# Designing a Binder for a Tail Fiber Protein, One Change at a Time

The target is a tail fiber protein, and the sequence used here may be only one domain of it. Many bacteriophages use their tail fibers to recognize the bacteria they infect.

Target sequence: MAAGLQCFDAQGRLTLDVTDRMGRVVGSVLTGNNAGDITDSGMSYGDPWFMVVLQPGQSEGYFYQGGAVVTKWRPAVTINGNNISWTAGVPSLLIYGVY

The binder is a minibinder, a small protein of 94 residues. This is where it begins:

Starting design: GPPIRIRKNLKNASEEELNKILGQLLDLLEEVAERLSGERRMILMNIIEFLIAKVLEKIMAKRGVDVEVNPVAEVSEIPDDYDYDGYDIEIGIR

The two are predicted to dock like this:
């Protein structure tokens, strides 16, 4: 059985084969604690996508620190052409690519 | 529309096969976001995003980058029998 994504109806018959487009991971970057950006020409070869994966041991939510509630969230990511940028947030691995 | 079951096998997939599955999952995510609404849309998008993360984990491993994908949002609607490493996975869209 070749690897692939197949969709079946309730009778088990194939009903959807969504695309022949290849997803491609262009690169990845560790975001750390601060906002940042990178430029990667590989992003010019298709439609952009990204995924943010929290570093091991990190979590999101509200935390009590130094007598105050502190909010921790993953970085918000913006892709503009070949530039990939993110806000300050929980240290994460940002994986990006095109399809 | 009719229920849709998604099957994939990641156990022995090559990077090229994983790239194809990634593209298919990204297209499916876009279709769900555009065609569904409410709780069903949210549940399916969360499941598809989780699958994308698992496919990326395998792609990155083939590139020598060890990534542990840890879901950080509560995804209460993913079945416990869900197998993203080597068995068929079925997701119903009703």
């Amino acid at each position: 059985m070749a690897a692939g994504l197949q969709c079946f109806d309730a009778q088990g018959r194939l009903t959807l084969d969504v695309t022949d487009r290849m997803g491609r991971v262009v690169g990845s970057v560790l975001t750390g604690n601060n906002a940042g950006d990178i430029t990667d020409s590989g992003m010019s070869y298709g439609d952009p996508w990204f995924m943010v994966v929290l570093q091991p041991g990190q979590s999101e939510g509200y935390f009590y620190q130094g007598g105050a509630v502190v909010t921790k969230w993953r970085p918000a990511v913006t892709i503009n052409g070949n530039n990939i940028s993110w806000t300050a947030g929980v240290p994460s691995l940002l994986i990006y690519g095109v399809y | 529309g009719p229920p849709i079951r998604i099957r994939k096998n990641l156990k022995n997939a090559s990077e090229e096969e994983l790239n194809k599955i990634l593209g298919q999952l990204l297209d499916l995510l876009e279709e769900v976001a555009e065609r569904l609404s409410g709780e069903r849309r949210m549940i399916l998008m969360n499941i598809i995003e989780f699958l994308i993360a698992k496919v990326l984990e395998k792609i990155m491993a083939k590139r020598g980058v060890d990534v542990e994908v840890n879901p950080v949002a509560e995804v209460s609607e993913i079945p416990d029998d869900y197998d993203y490493d080597g068995y068929d996975i079925e997701i119903g869209i009703r």

The site on the target combines strands and loops. Its strands offer oily side chains, among them L5, F8, V25, W49, M51 and I95, while a loop running through V18, T19, R21, M22 and G23 is more mixed. The starting binder meets this surface with three elements. Its first strand (I4 to R7) lies along the target's L5, C7 and F8. Its first helix places L22 and L26 against W49, and D27 forms a salt bridge with R21. Its second helix sets L56 against W49, M51 and I95, while R63 hydrogen-bonds to the backbone of V25.

Every structure and every verdict on binding below is computed from a modelled interface, not measured. Whether any of these designs really binds is unknown.

Each step is compared with the reference, meaning the best design so far. At first, that is the starting design.

## Step 1: I21Q, L26W, M60S

Bottom line on I21Q, L26W and M60S together: much poorer predicted binding. The reference stays as it was.

In the reference, I21 and L26 sit on the first helix, I21 against the target's A3 and L26 against W49 and Y99. M60, on the second helix, rests on I95. The variant has no dependable predicted placement, so its new contacts cannot be read. A likely factor is polarity, since glutamine and serine are poor substitutes for oily side chains on oily neighbors. The three changes came together, so none can be blamed alone.

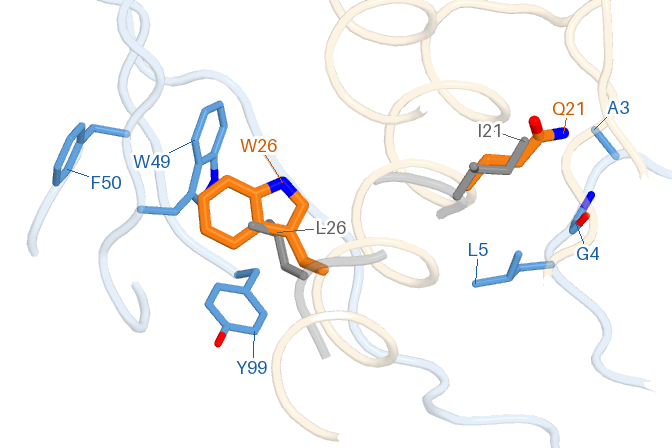
I21Q and L26W, with the old side chains in gray, the new ones in orange and the target's A3, G4, L5, W49, F50 and Y99 in blue; the variant is laid onto the earlier design's pose. Dashes in these pictures mark polar contacts in a single prediction; the description keeps to bonds found in a majority of the models.

## Step 2: R7K, L29R, E31K

There is reason to expect that R7K, L29R and E31K together make binding to the target stronger, or so the model predicts. All three are carried forward into the new reference.

On the first strand, R7 rested on the target's F8, while K7 only grazes G4. On the first helix, L29 and E31 had no steady contact with the target. Now R29 lightly touches W49 and F50, and K31 hydrogen-bonds to the backbone of D17. Charge may help here: a positive side chain should suit the neighborhood of an aspartate better than a negative one. The trio still shares the credit.

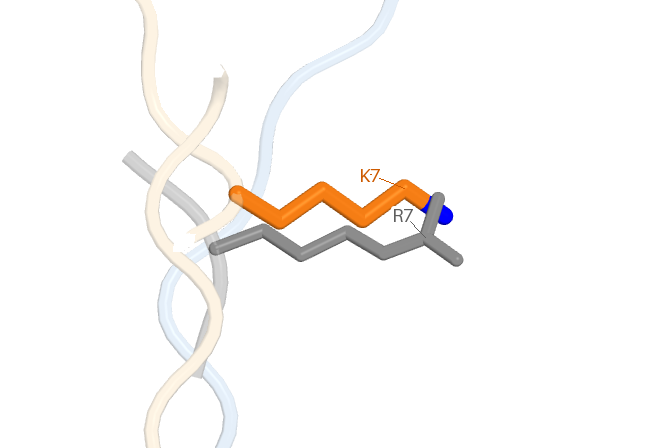
R7K, with the old binder laid onto the new pose and no target residue close enough to be drawn.

## Step 3: K31R

As for K31R, the binder ends up binding about as well as before, by prediction. The reference keeps K31.

The hydrogen bond from K31 to the backbone of the target's D17 disappears, and R31 rests on V18 instead. Elsewhere, the binder's I91 gains a backbone-to-backbone hydrogen bond with F8, while D27 loses its hydrogen bond to the backbone of T19. Lysine and arginine are both positively charged, which probably explains why the swap matters so little.

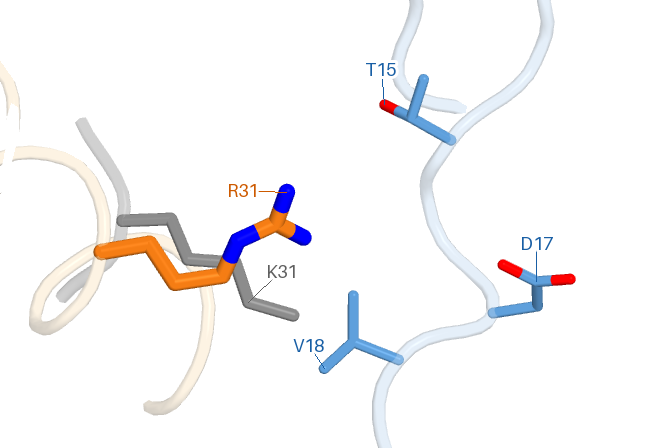
K31R, shown with the target's T15, D17 and V18.

## Step 4: L26F, R29L, K31E

My guess is that L26F, R29L and K31E together weaken binding, and the predicted loss is large. The reference is unchanged.

L26 had been resting on the target's W49 and Y99, R29 had been grazing W49 and F50, and K31 had been bonded to the backbone of D17. The variant has no reliable predicted pose, so what replaces these contacts is unknown. K31E puts a negative charge back near an aspartate, which may well be unfavorable. How much of the loss belongs to each change remains open.

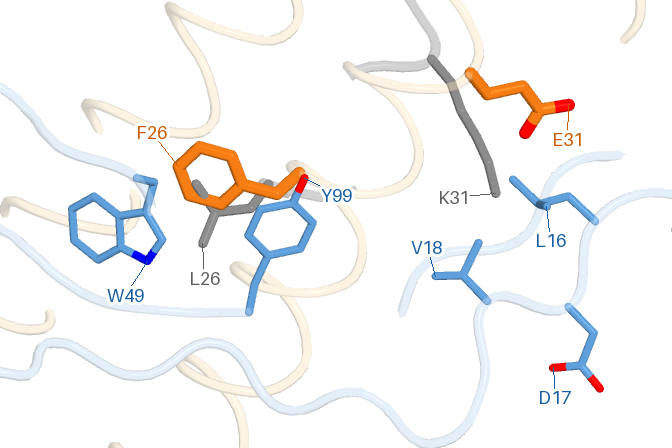
L26F and K31E, shown with the target's L16, D17, V18, W49 and Y99.

## Step 5: E90A

In this binder, E90A is not predicted to alter binding noticeably. The reference keeps E90.

E90 lies on the binder's second strand, where it only skims the target's G4 and Q6. Alanine has no steady contact there at all. A side chain that contributes so little can probably be trimmed at little cost.

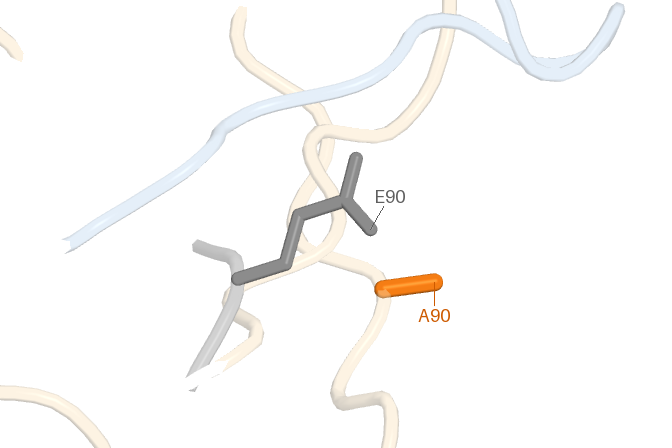
E90A, with the old binder laid onto the new pose and no target residue close enough to be drawn.

## Step 6: K7V

K7V has no clear effect on predicted binding. The reference keeps K7.

On the first strand, K7 was barely in reach of the target's G4, and V7 makes no steady contact. In the loop after the second helix, V69 takes over from V67 in resting on the target's V53. Swapping a charged side chain for an oily one seems to matter little here, presumably because neither is much engaged.

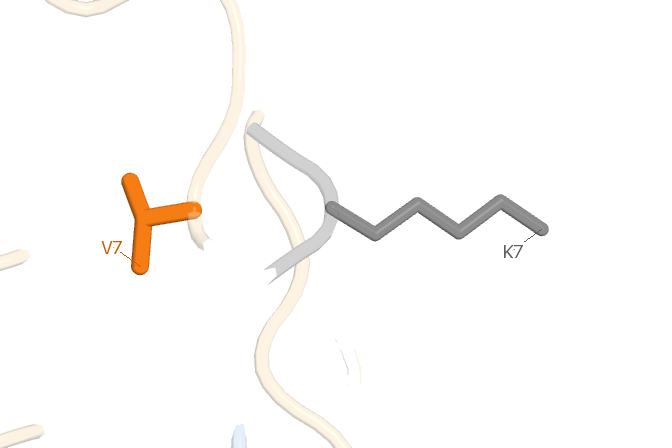
K7V, with the old binder laid onto the new pose and no target residue close enough to be drawn.

## Step 7: L28Y, R35Q, L56E

Bottom line on L28Y, R35Q and L56E together: far poorer binding, as modelled. The reference is unchanged.

On the first helix, L28 sat against the target's C7, while R35 had no steady contact. On the second helix, L56 nestled against W49, M51 and I95. The variant's placement is too uncertain to show what follows. The most suspect change is L56E, because it brings a negative charge to an oily patch, but no variant tests it alone.

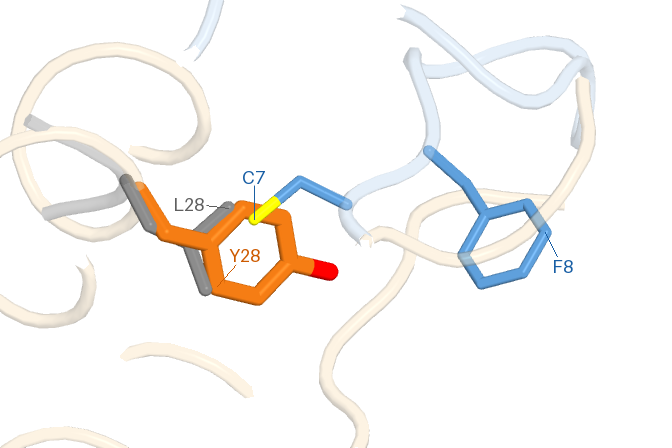
L28Y, shown with the target's C7 and F8, the variant laid onto the earlier design's pose.

## Step 8: E90Q

There is reason to expect that E90Q makes binding to the target neither stronger nor weaker, according to the model. The reference keeps E90.

E90 grazed the target's G4 and Q6, and Q90 still grazes G4. Glutamine is close to glutamate in size but has no charge, so the charge at this edge position is probably unimportant. The result for E90A fits that reading.

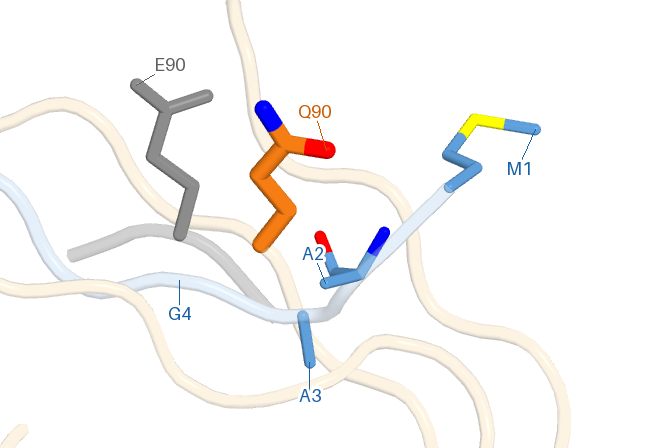
E90Q, shown with the target's M1, A2, A3 and G4, the old binder laid onto the new pose.

## Step 9: N70P

As for N70P, the binder ends up binding better, by prediction. P70 is carried forward into the new reference.

N70 sits in the loop after the second helix, where it brushed the target's L54 and Q55. P70 has no steady contact with the target, so the gain does not come from new contacts at this position. Elsewhere, Q24 now hydrogen-bonds to the backbone of L5, and E68 rests on P56. Those additions may help, but the contacts do not show why proline would bring them about.

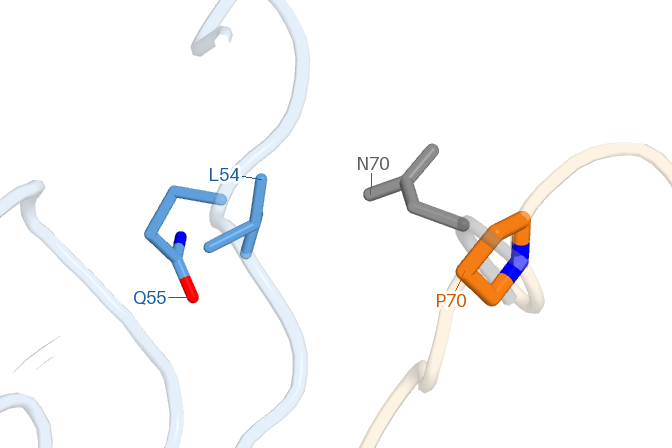
N70P, shown with the target's L54 and Q55.

## Step 10: K8I

My guess is that K8I strengthens binding, in line with the prediction. I8 joins the new reference.

On the first strand, K8 rested on the target's A3, whereas I8 rests on L5. Nearby, I4 now reaches D9 and A10, and R5 forms a backbone-to-backbone hydrogen bond with F8. There are losses too: I21 leaves A3, and Q24 gives up its hydrogen bond to the backbone of L5. The simplest reason for the gain is polarity, with an oily side chain now meeting an oily one.

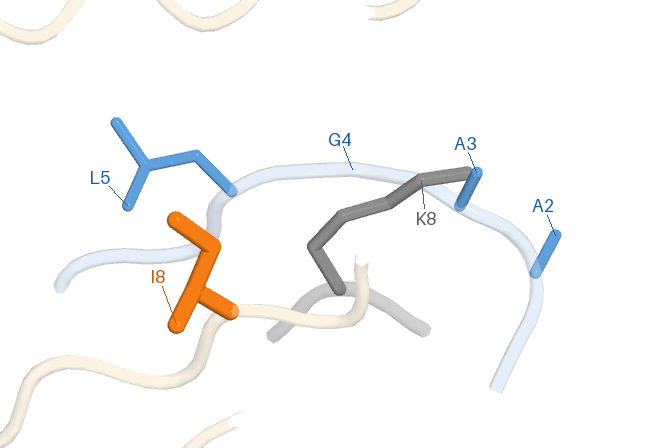
K8I, shown with the target's A2, A3, G4 and L5.

## Step 11: I6L

In this binder, I6L reduces predicted binding. The reference keeps I6.

Both side chains sit against the target's C7 from the first strand. Around them, I4 loses its backbone-to-backbone hydrogen bond with F8 and its contacts with D9 and A10. New contacts do appear, N9 with A3, A53 with M51 and V67 with I95, but they do not seem to compensate. Leucine and isoleucine are equally oily and equal in size, so the difference may lie in their shape.

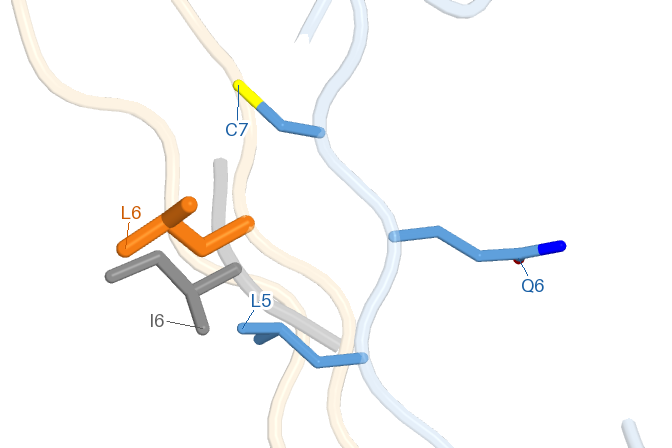
I6L, shown with the target's L5, Q6 and C7.

## Step 12: A13W

A13W weakens binding, according to the model. The reference keeps A13.

A13 is in the loop before the first helix and just grazes the target's A3. W13 rests on A3 more fully, yet I4 again loses its backbone bond with F8 and its contacts with D9 and A10. Tryptophan is far bulkier than alanine, and that may disturb the fit. The lesson is that extra contact at one position need not improve the whole.

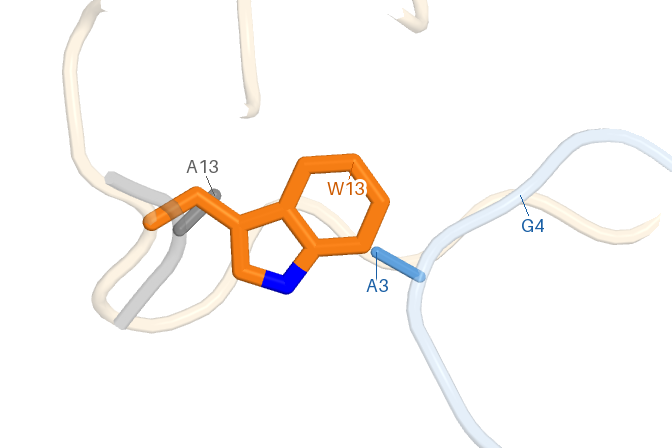
A13W, shown with the target's A3 and G4.

## Step 13: K7R, K20R, V69I

Bottom line on K7R, K20R and V69I together: poorer predicted binding. The reference is unchanged.

In this reference, K7 touches the target's M1 and F8 and shares a backbone-to-backbone hydrogen bond with Q6. R7 keeps all of this except the contact with F8. R20, on the first helix, stays on M22 as K20 did, and I69 gains M51 and V53. P3 and N9 also pick up contacts, while I4 loses the same three as before. Charge is preserved at positions 7 and 20, so it is an unlikely cause, and the contacts do not single out a culprit.

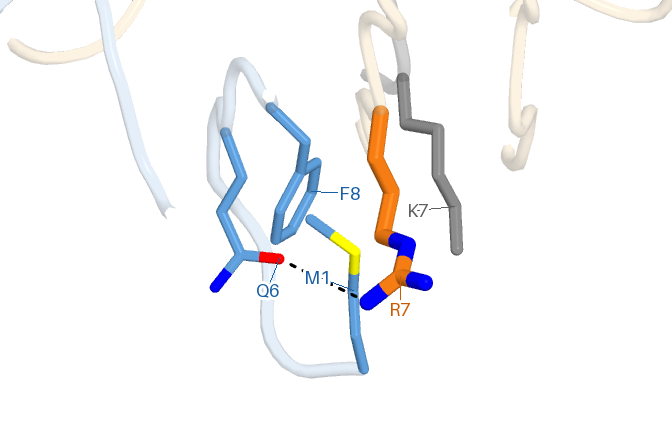
K7R, shown with the target's M1, Q6 and F8.

## Step 14: N19L

There is reason to expect that N19L makes binding to the target much weaker, as modelled. The reference keeps N19.

N19 is near the start of the first helix, and both it and L19 touch the target's G23 and share a backbone-to-backbone hydrogen bond with it. P3 gains a similar bond with A10, but I4 loses its usual partners. Replacing a polar side chain with an oily one may be unfavorable here, though the contacts do not explain so large a drop.

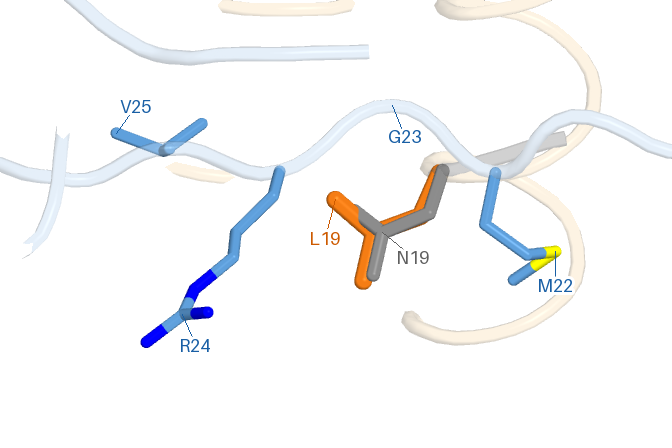
N19L, shown with the target's M22, G23, R24 and V25.

## Step 15: I52V

As for I52V, the binder ends up binding worse, by prediction. The reference keeps I52.

On the second helix, both I52 and V52 rest on the target's M51. Valine is slightly smaller, so it probably covers the methionine less well. I4 also loses its contacts with F8, D9 and A10, a loss that has now followed changes at several distant positions and so says little about this one.

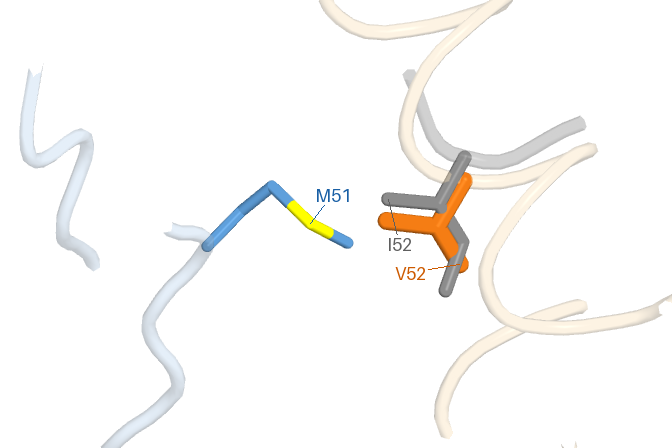
I52V, shown with the target's M51.

## Step 16: K20R, L51I, R63Q

My guess is that K20R, L51I and R63Q together weaken binding, with a large predicted loss. The reference is unchanged.

R20 stays on the target's M22, and position 51 has no steady contact either way. At position 63, on the second helix, arginine rested on V25 and hydrogen-bonded to its backbone, whereas Q63 has no steady contact. Glutamine is shorter and uncharged, which may be why it fails to hold on. That makes R63Q the leading suspect, but not a proven one.

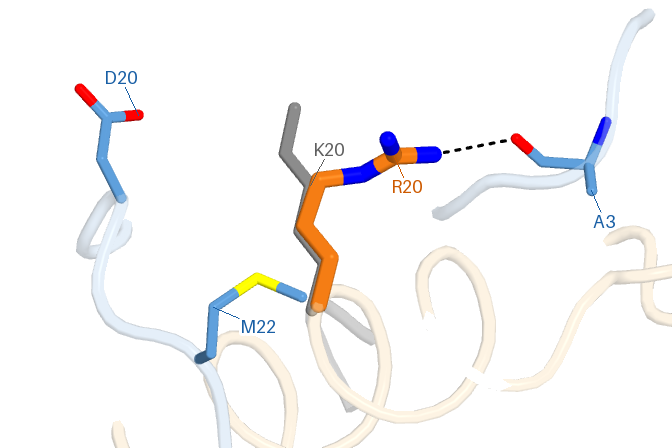
K20R, shown with the target's A3, D20 and M22.

## The best design

The overall best is the reference from step 10, which carries R7K, K8I, L29R, E31K and N70P. It is predicted to bind far better than the starting design.

Final design: GPPIRIKINLKNASEEELNKILGQLLDLREKVAERLSGERRMILMNIIEFLIAKVLEKIMAKRGVDVEVPPVAEVSEIPDDYDYDGYDIEIGIR

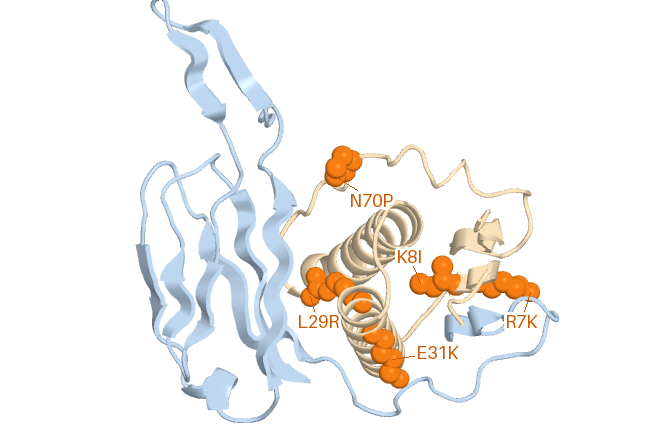
The whole final complex, with the target in pale blue, the binder in pale orange and the side chains that differ from the start as orange spheres.

## What this target wants from a binder

The predictions favor an oily first strand. Isoleucine does better than lysine at position 8, next to the target's L5, and better than leucine at position 6, next to C7. Position 7 is more tolerant: valine does about as well as lysine, and arginine was only tested alongside other changes.

On the first helix, the predictions favor keeping asparagine at 19 and a positive charge at 31, where lysine and arginine perform alike near D17. Leucine at 26 looks worth keeping against W49 and Y99, since both aromatic replacements came in groups that did much worse, but neither was tried alone.

On the second helix, isoleucine at 52 is favored over valine against M51. Oily side chains at 56 and 60, and arginine at 63, also look valuable, though the evidence there comes only from grouped changes.

In the loops, proline is favored at 70 and a small residue at 13. Position 90 seems free to vary, at least among glutamate, glutamine and alanine.

What to avoid, on these predictions, is polar or acidic side chains facing the oily patch of W49, M51 and I95, a negative charge near D17, and bulk added merely to gain contact.